# Minibinder variants against a thioredoxin domain-containing protein

The target, a thioredoxin domain-containing protein from Saccharomycetales: MSVMPPLTRKQILIGSGLVLSTALVGARNFWWKTQTVVEPPQTTKQGNRIFLPVRFENEVDDLLLIKRPLLLNFTIRGDPYCNKVTGALQRIVAYETDKKVNMVDIEADFPETRDLVPRFGVRNVPTIVAVRKTFPVDYYVDTNLLNDPEGEPDWAKLKEFVERNADPAE

The starting binder, 69 residues long: SPDSPGGGFASVDELVSFLRRQDGPLIAEVKRRFLRLAERGAPVEEYRAEVRQLSMEQRRNVLNARIRQ

The two are predicted to dock like this:
Amino acid sequence: MSVMPPLTRKQILIGSGLVLSTALVGARNFWWKTQTVVEPPQTTKQGNRIFLPVRFENEVDDLLLIKRPLLLNFTIRGDPYCNKVTGALQRIVAYETDKKVNMVDIEADFPETRDLVPRFGVRNVPTIVAVRKTFPVDYYVDTNLLNDPEGEPDWAKLKEFVERNADPAE
Amino acid sequence: SPDSPGGGFASVDELVSFLRRQDGPLIAEVKRRFLRLAERGAPVEEYRAEVRQLSMEQRRNVLNARIRQ
């Protein structure tokens, strides 16, 4: 086994950092992979973020401080109706709009998120809440899936909802 | 919690009281299943087993009923 030159030690340390970064990405990819059909991006083209799911009420507060508008997707992971809404929302925010908007899933079946429901005025799950300057300003419930859970999300209405609650492209 | 049946309820009493107040068709089967446990005086472990057997749709219907009360 050959000994590598001193610059290789710096490269080994970089490689070790890459392994650690890959492990962190891998953990996020596990969550992300259950909610999307596309390869995991670091960021979207427009800089939109899909944050890690909220499972504790206080996790949302820092996200609300970001200037970009935020979509809160109140959902149950694993429910087919909820999953179809989540997948459609994530695809639009990540890939199908040039408008500026972030999103986060709120896992509404945890006791630790219970108080977020009345705080944001949610009346059922799934519901997407548009938030500006920490206040809810708009709500979306997919009526296609409400009336036919085996059907498809209303892509056009959801995209319109996303874009009317987003900041314009630069 | 040792008294929690799961499903987002702190106790069996909370779960049973909640279900007794429900009248809608979407939750009727869930209500019947849990109220039978209550009639028998079932231990919390049987409630936990029943919660684990709920479908994802049934879990969503229970959650939405809680939100609306």

The site on the target includes a stretch from I76 to Y81, a region from A108 to V117, and a loop from R123 to V125. The binder meets it mainly through helix 4, using M56, R60, L63, N64 and I67. Binder R66 lies near the similarly charged target R114, which also forms a hydrogen bond with the backbone of binder G8.

All structures and outcomes here are computed predictions, and none has been checked by experiment. Each variant is made from the running best and compared with it.

## Helix 4 along the site

The first variant swaps R to K at position 60, and predicted binding is reduced. In the starting binder, R60 packs against target I76, D79 and Y81 and forms a salt bridge with D79. With lysine, the binder has no reliable modelled placement. The charge is preserved, so the loss may reflect arginine's longer reach and its flat guanidinium group, which can pair with a carboxylate while lying against neighbouring side chains. The starting design remains the running best.

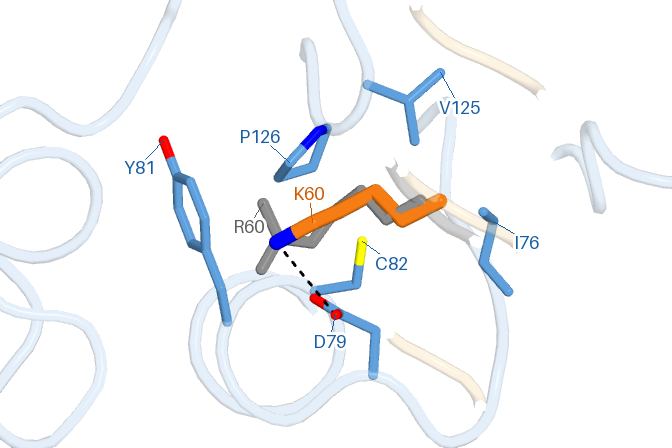
R to K at binder position 60 near target I76, D79 and Y81, with the old side chain in gray, the new one in orange and target residues in blue. Only one of the repeated predictions is pictured each time, with dashes for its possible hydrogen bonds; a bond that most other predictions lack is treated as absent in the text.

Swapping N to V at position 64 together with I to W at position 67 makes predicted affinity fall sharply. Binder N64 rests against target N124 and V125 and hydrogen-bonds to the V125 backbone, while binder I67 packs against target V117 and R123. Valine has no side-chain group for that bond, and tryptophan may be too large for the space isoleucine fills. The pose becomes uncertain, either swap could be responsible, and neither is kept.

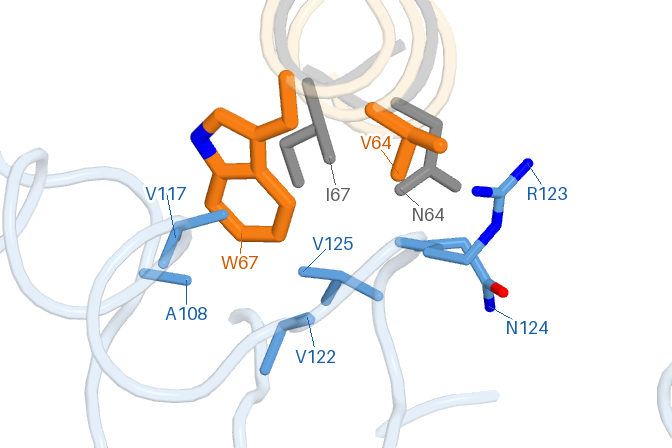
N to V at position 64 and I to W at position 67, laid onto the earlier pose beside target V117, R123, N124 and V125.

With M to W at position 56 and R to Q at position 68, predicted binding is greatly improved. Binder M56 lies against target G78 and D79, and tryptophan retains those contacts while also reaching I76 and P80. A broad aromatic ring plausibly suits this surface, where glycine exposes the backbone and proline offers a nonpolar ring. Position 68 only grazes target R123 and N124 with either residue, although glutamine removes a positive charge near R123. The new contacts point toward the tryptophan, but the two effects are not separated. Both swaps enter the running best.

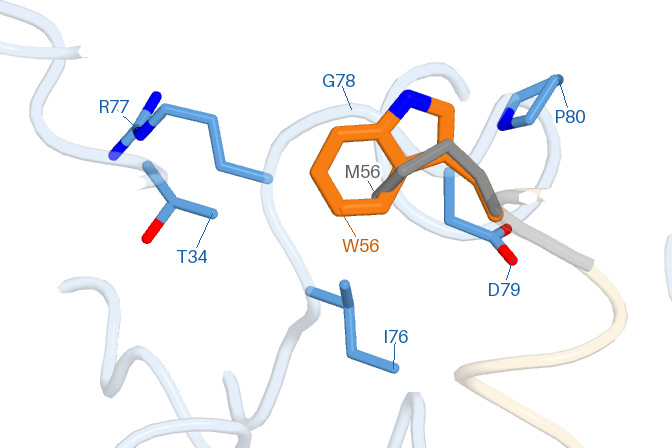
M to W at position 56, with target I76, G78, D79 and P80.

Predicted affinity falls steeply for R to E at position 60. The swap replaces the binder's salt-bridge partner for target D79 with another negative charge, and no dependable pose emerges. Repulsion is a likely contributor, along with the loss of arginine's packing against target I76 and Y81. The variant is discarded.

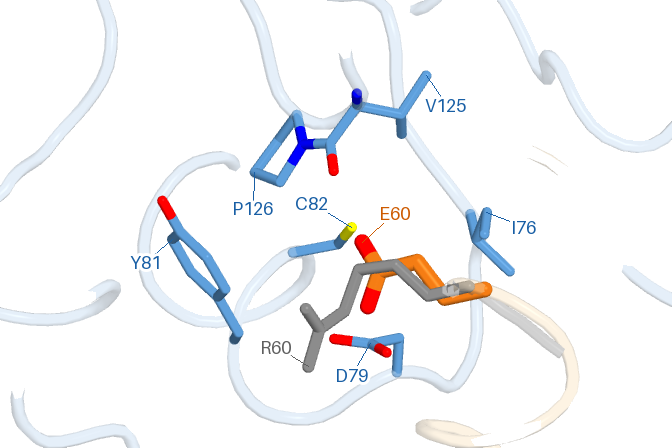
R to E at position 60, laid onto the earlier pose near target I76, D79 and Y81.

Another variant takes R to G at position 60, and predicted binding is much reduced. The binder adopts a different pose, in which G60 merely brushes target R123 and N124, having left I76, D79 and Y81. Glycine supplies neither charge nor side-chain packing, and it tends to destabilize helices. Together with the lysine and glutamate results, this suggests that arginine helps fix the binder's orientation, so R60 stays.

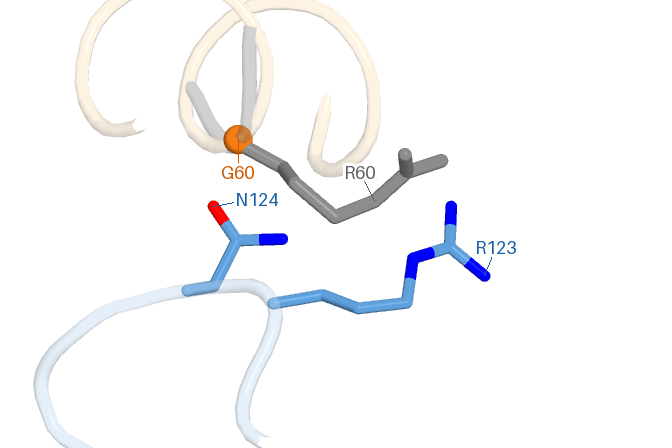
R to G at position 60, with the old binder laid onto the new pose near target R123 and N124.

For R to K at position 59, predicted affinity rises. Binder R59 makes only marginal contact with target I76, and K59 has no consistent contact with the target. The contacts do not explain the gain. The exchange that is costly at position 60 is thus favorable one residue away, at the edge of the interface. K59 is carried forward.

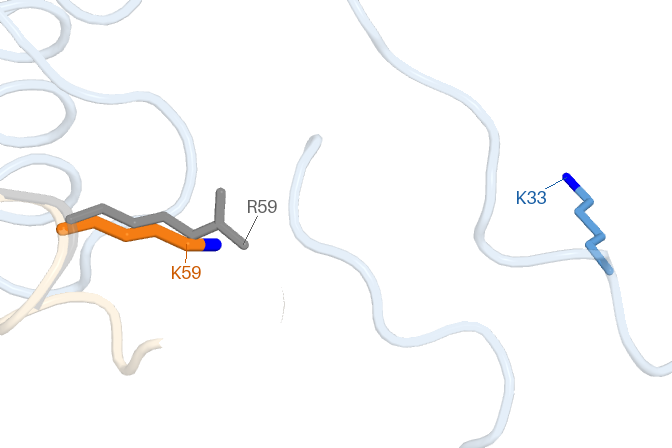
R to K at position 59, with target K33.

## The R114 flank and the helix 4 face

Combining E to W at position 14 with N to V at position 64 leaves predicted binding greatly reduced. In the running best, E14 on binder helix 1 forms a salt bridge with target R114. Binder N64 packs against target N124 and still bonds to the V125 backbone. The new side chains can make neither polar interaction, and the binder's placement becomes unreliable. The cost cannot be divided between the swaps, and both are dropped.

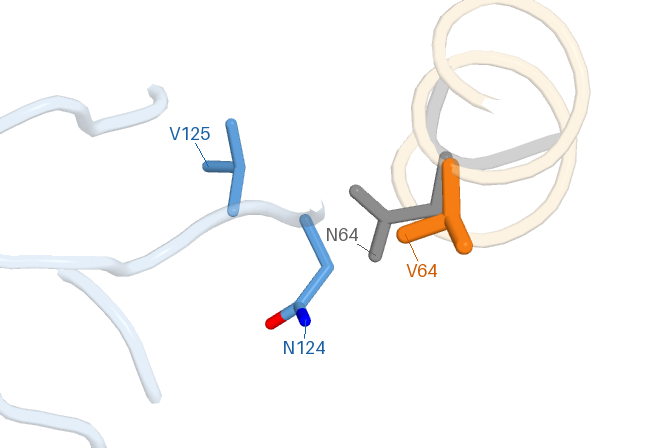
N to V at position 64, laid onto the earlier pose beside target N124 and V125.

The pair N to Q at position 64 and I to L at position 67 produces a large fall in predicted affinity. Both swaps are chemically conservative, yet the modelled pose is uncertain. Glutamine carries its amide one carbon farther out, which may misalign the bond to the target V125 backbone. Leucine branches differently from isoleucine and may fit less well against target V117 and R123. Shape appears to matter at one or both positions, and the running best stands.

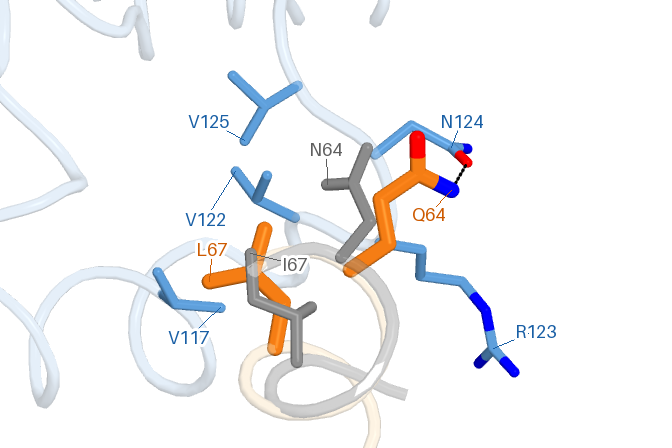
N to Q at position 64 and I to L at position 67, with target V117, R123, N124 and V125.

R to K at position 60 is now tried in the current running best, and predicted binding is strongly reduced. Lysine again yields no trustworthy pose, whereas arginine bridges to target D79 and packs against I76 and Y81. The swaps gained at positions 56, 59 and 68 evidently do not compensate, and R60 is retained.

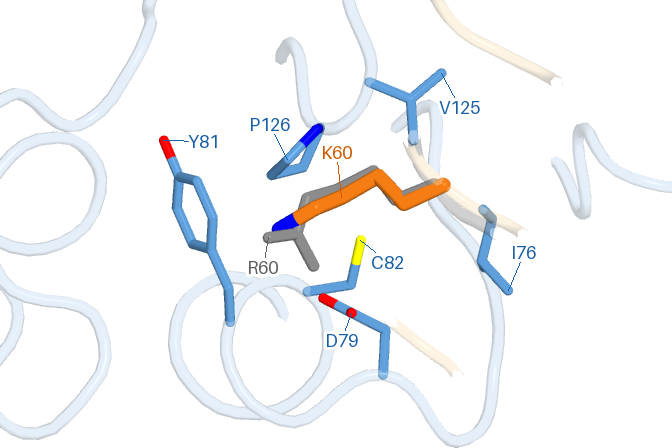
R to K at position 60, with target I76, D79 and Y81.

On its own, W to L at position 56 lowers predicted affinity by a wide margin. Binder W56 covers target I76, G78, D79 and P80, while the leucine variant does not settle into a clear pose. Leucine is also hydrophobic, but it is shorter than either tryptophan or the original methionine and probably cannot span this patch. This single swap supports a real role for W56 in the modelled interface, and the tryptophan stays.

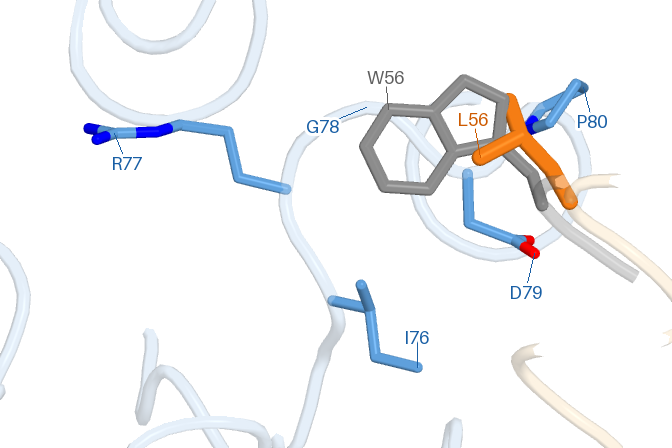
W to L at position 56, with target I76, G78, D79 and P80.

Predicted binding is far weaker with N to I at position 64 and I to Y at position 67. Isoleucine cannot replace the hydrogen bond from binder N64 to the target V125 backbone, and tyrosine may crowd target V117 and R123. These are inferences from the old contacts, since the variant's own placement is doubtful. Neither swap is adopted.

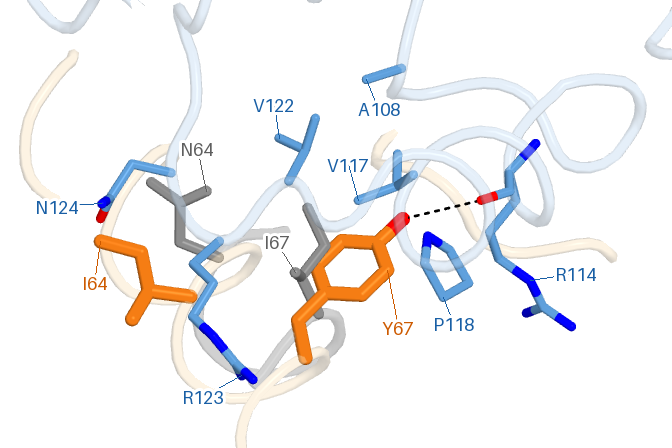
N to I at position 64 and I to Y at position 67, with target V117, R123 and N124.

## The A108 region and neighbouring contacts

When A to G at position 10 accompanies L to N at position 63, predicted affinity falls markedly. Binder position 10 sits in a loop and stays peripheral, with alanine skimming target R114 and glycine skimming both P111 and R114. Binder L63 packs against the nonpolar target residues I76, A108 and V125, but N63 keeps only I76.

Elsewhere, binder R66 gains a hydrogen bond to the target A108 backbone and loses its close approach to R114, and binder Q68 gains a hydrogen bond to target N124. These changes do not offset the loss. Weaker hydrophobic packing at position 63 is the likelier cause, though the glycine may contribute. The variant is set aside.

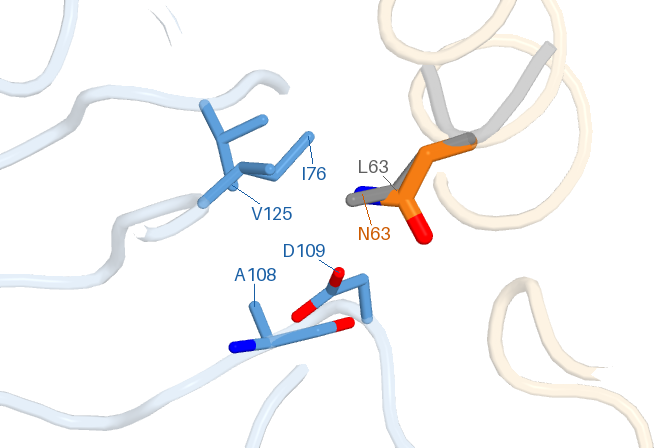
L to N at position 63, with target I76, A108 and V125.

A variant with L to R at position 63 and I to F at position 67 shows heavily reduced predicted binding. No well-defined pose is found. Arginine would put a charge into the nonpolar patch formed by target I76, A108 and V125, and phenylalanine would put a rigid ring where binder I67 meets target V117 and R123. Either could disrupt the fit, and the running best keeps L63 and I67.

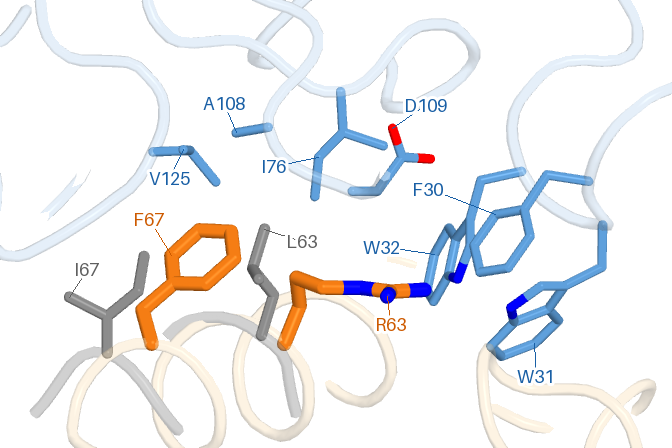
L to R at position 63 and I to F at position 67, with target I76, A108 and V125.

Swapping W to N at position 56 and N to Y at position 64 brings a large drop in predicted affinity. Asparagine offers little of the surface that binder W56 lays over target I76 and G78 to P80. Tyrosine is probably too long to reproduce the bond from binder N64 to the target V125 backbone. The pose is unreliable, the two effects remain entangled, and neither swap is kept.

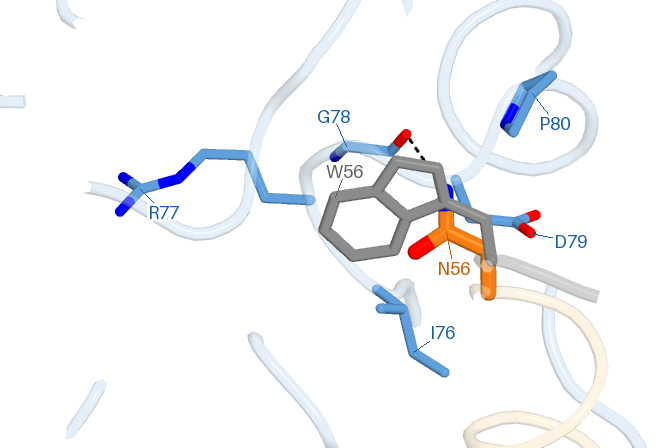
W to N at position 56, with target I76, G78, D79 and P80.

## Helix 1 and the binder's periphery

Predicted binding is improved by E to D at position 14 together with Q to E at position 22. Binder D14 preserves the salt bridge to target R114 with a shorter side chain, and binder R66 now packs against R114 despite their like charges. Position 22, in a binder loop, has no persistent target contact before or after. The shorter acid may hold R114 in a better position, or the added negative charge may help at a distance, but neither swap is tested alone. Both join the running best.

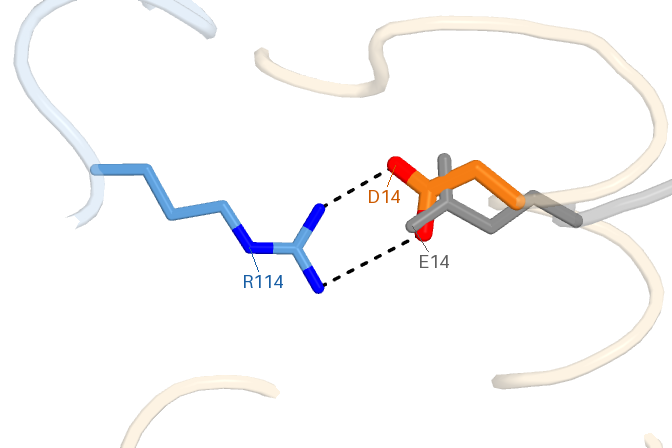
E to D at position 14, with target R114.

With D to E at position 14 and E to L at position 50, predicted affinity falls a long way. Binder D14 forms the salt bridge with target R114, whereas E50, on binder helix 3, makes no lasting target contact. The variant's pose is uncertain. Since E14 makes the same bridge in earlier designs, the contacts do not readily explain so large a loss. Leucine at position 50 may act through the binder's own structure or charge. Both swaps are discarded.

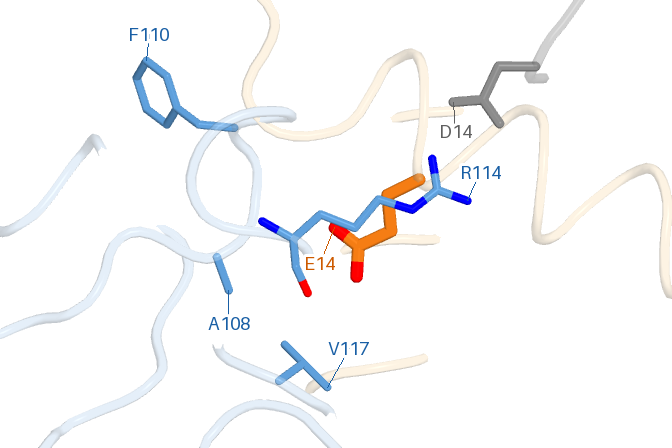
D to E at position 14, laid onto the earlier pose near target F110, R114 and V117.

## The final design and the site's preferences

The best design overall: SPDSPGGGFASVDDLVSFLRREDGPLIAEVKRRFLRLAERGAPVEEYRAEVRQLSWEQKRNVLNARIQQ

It differs from the start by E to D at position 14, Q to E at position 22, M to W at position 56, R to K at position 59 and R to Q at position 68. Its predicted binding is greatly improved, and its interface is modelled with confidence. In this complex, binder G8 forms a backbone-to-backbone hydrogen bond with target D109, and binder Q68 bonds to the backbone of target R123.

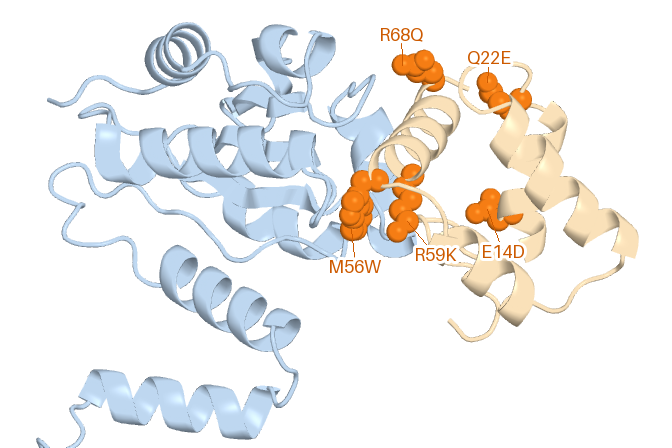
The final complex, with the target in pale blue, the binder in pale orange and the side chains that differ from the start as orange spheres.

The predictions favor a binder whose helix 4 carries most of the interface. The firmest preferences are arginine at position 60, pairing with target D79 and packing against I76 and Y81, and a broad tryptophan ring at position 56 over target I76 and G78 to P80. They also favor leucine at position 63 against target I76, A108 and V125, asparagine at position 64 for the V125 backbone, and isoleucine at position 67 against V117 and R123. On the flank, they favor an acid at position 14 facing target R114, with aspartate in the best design. These latter preferences rest on paired swaps and are less certain individually.

The predictions argue against lysine, an acid or glycine at position 60, leucine or asparagine at position 56, polar or charged residues at position 63, and aromatic rings at position 67. Even conservative swaps at positions 64 and 67 fare poorly together, which suggests that this site asks for matching side-chain shape as well as matching chemistry.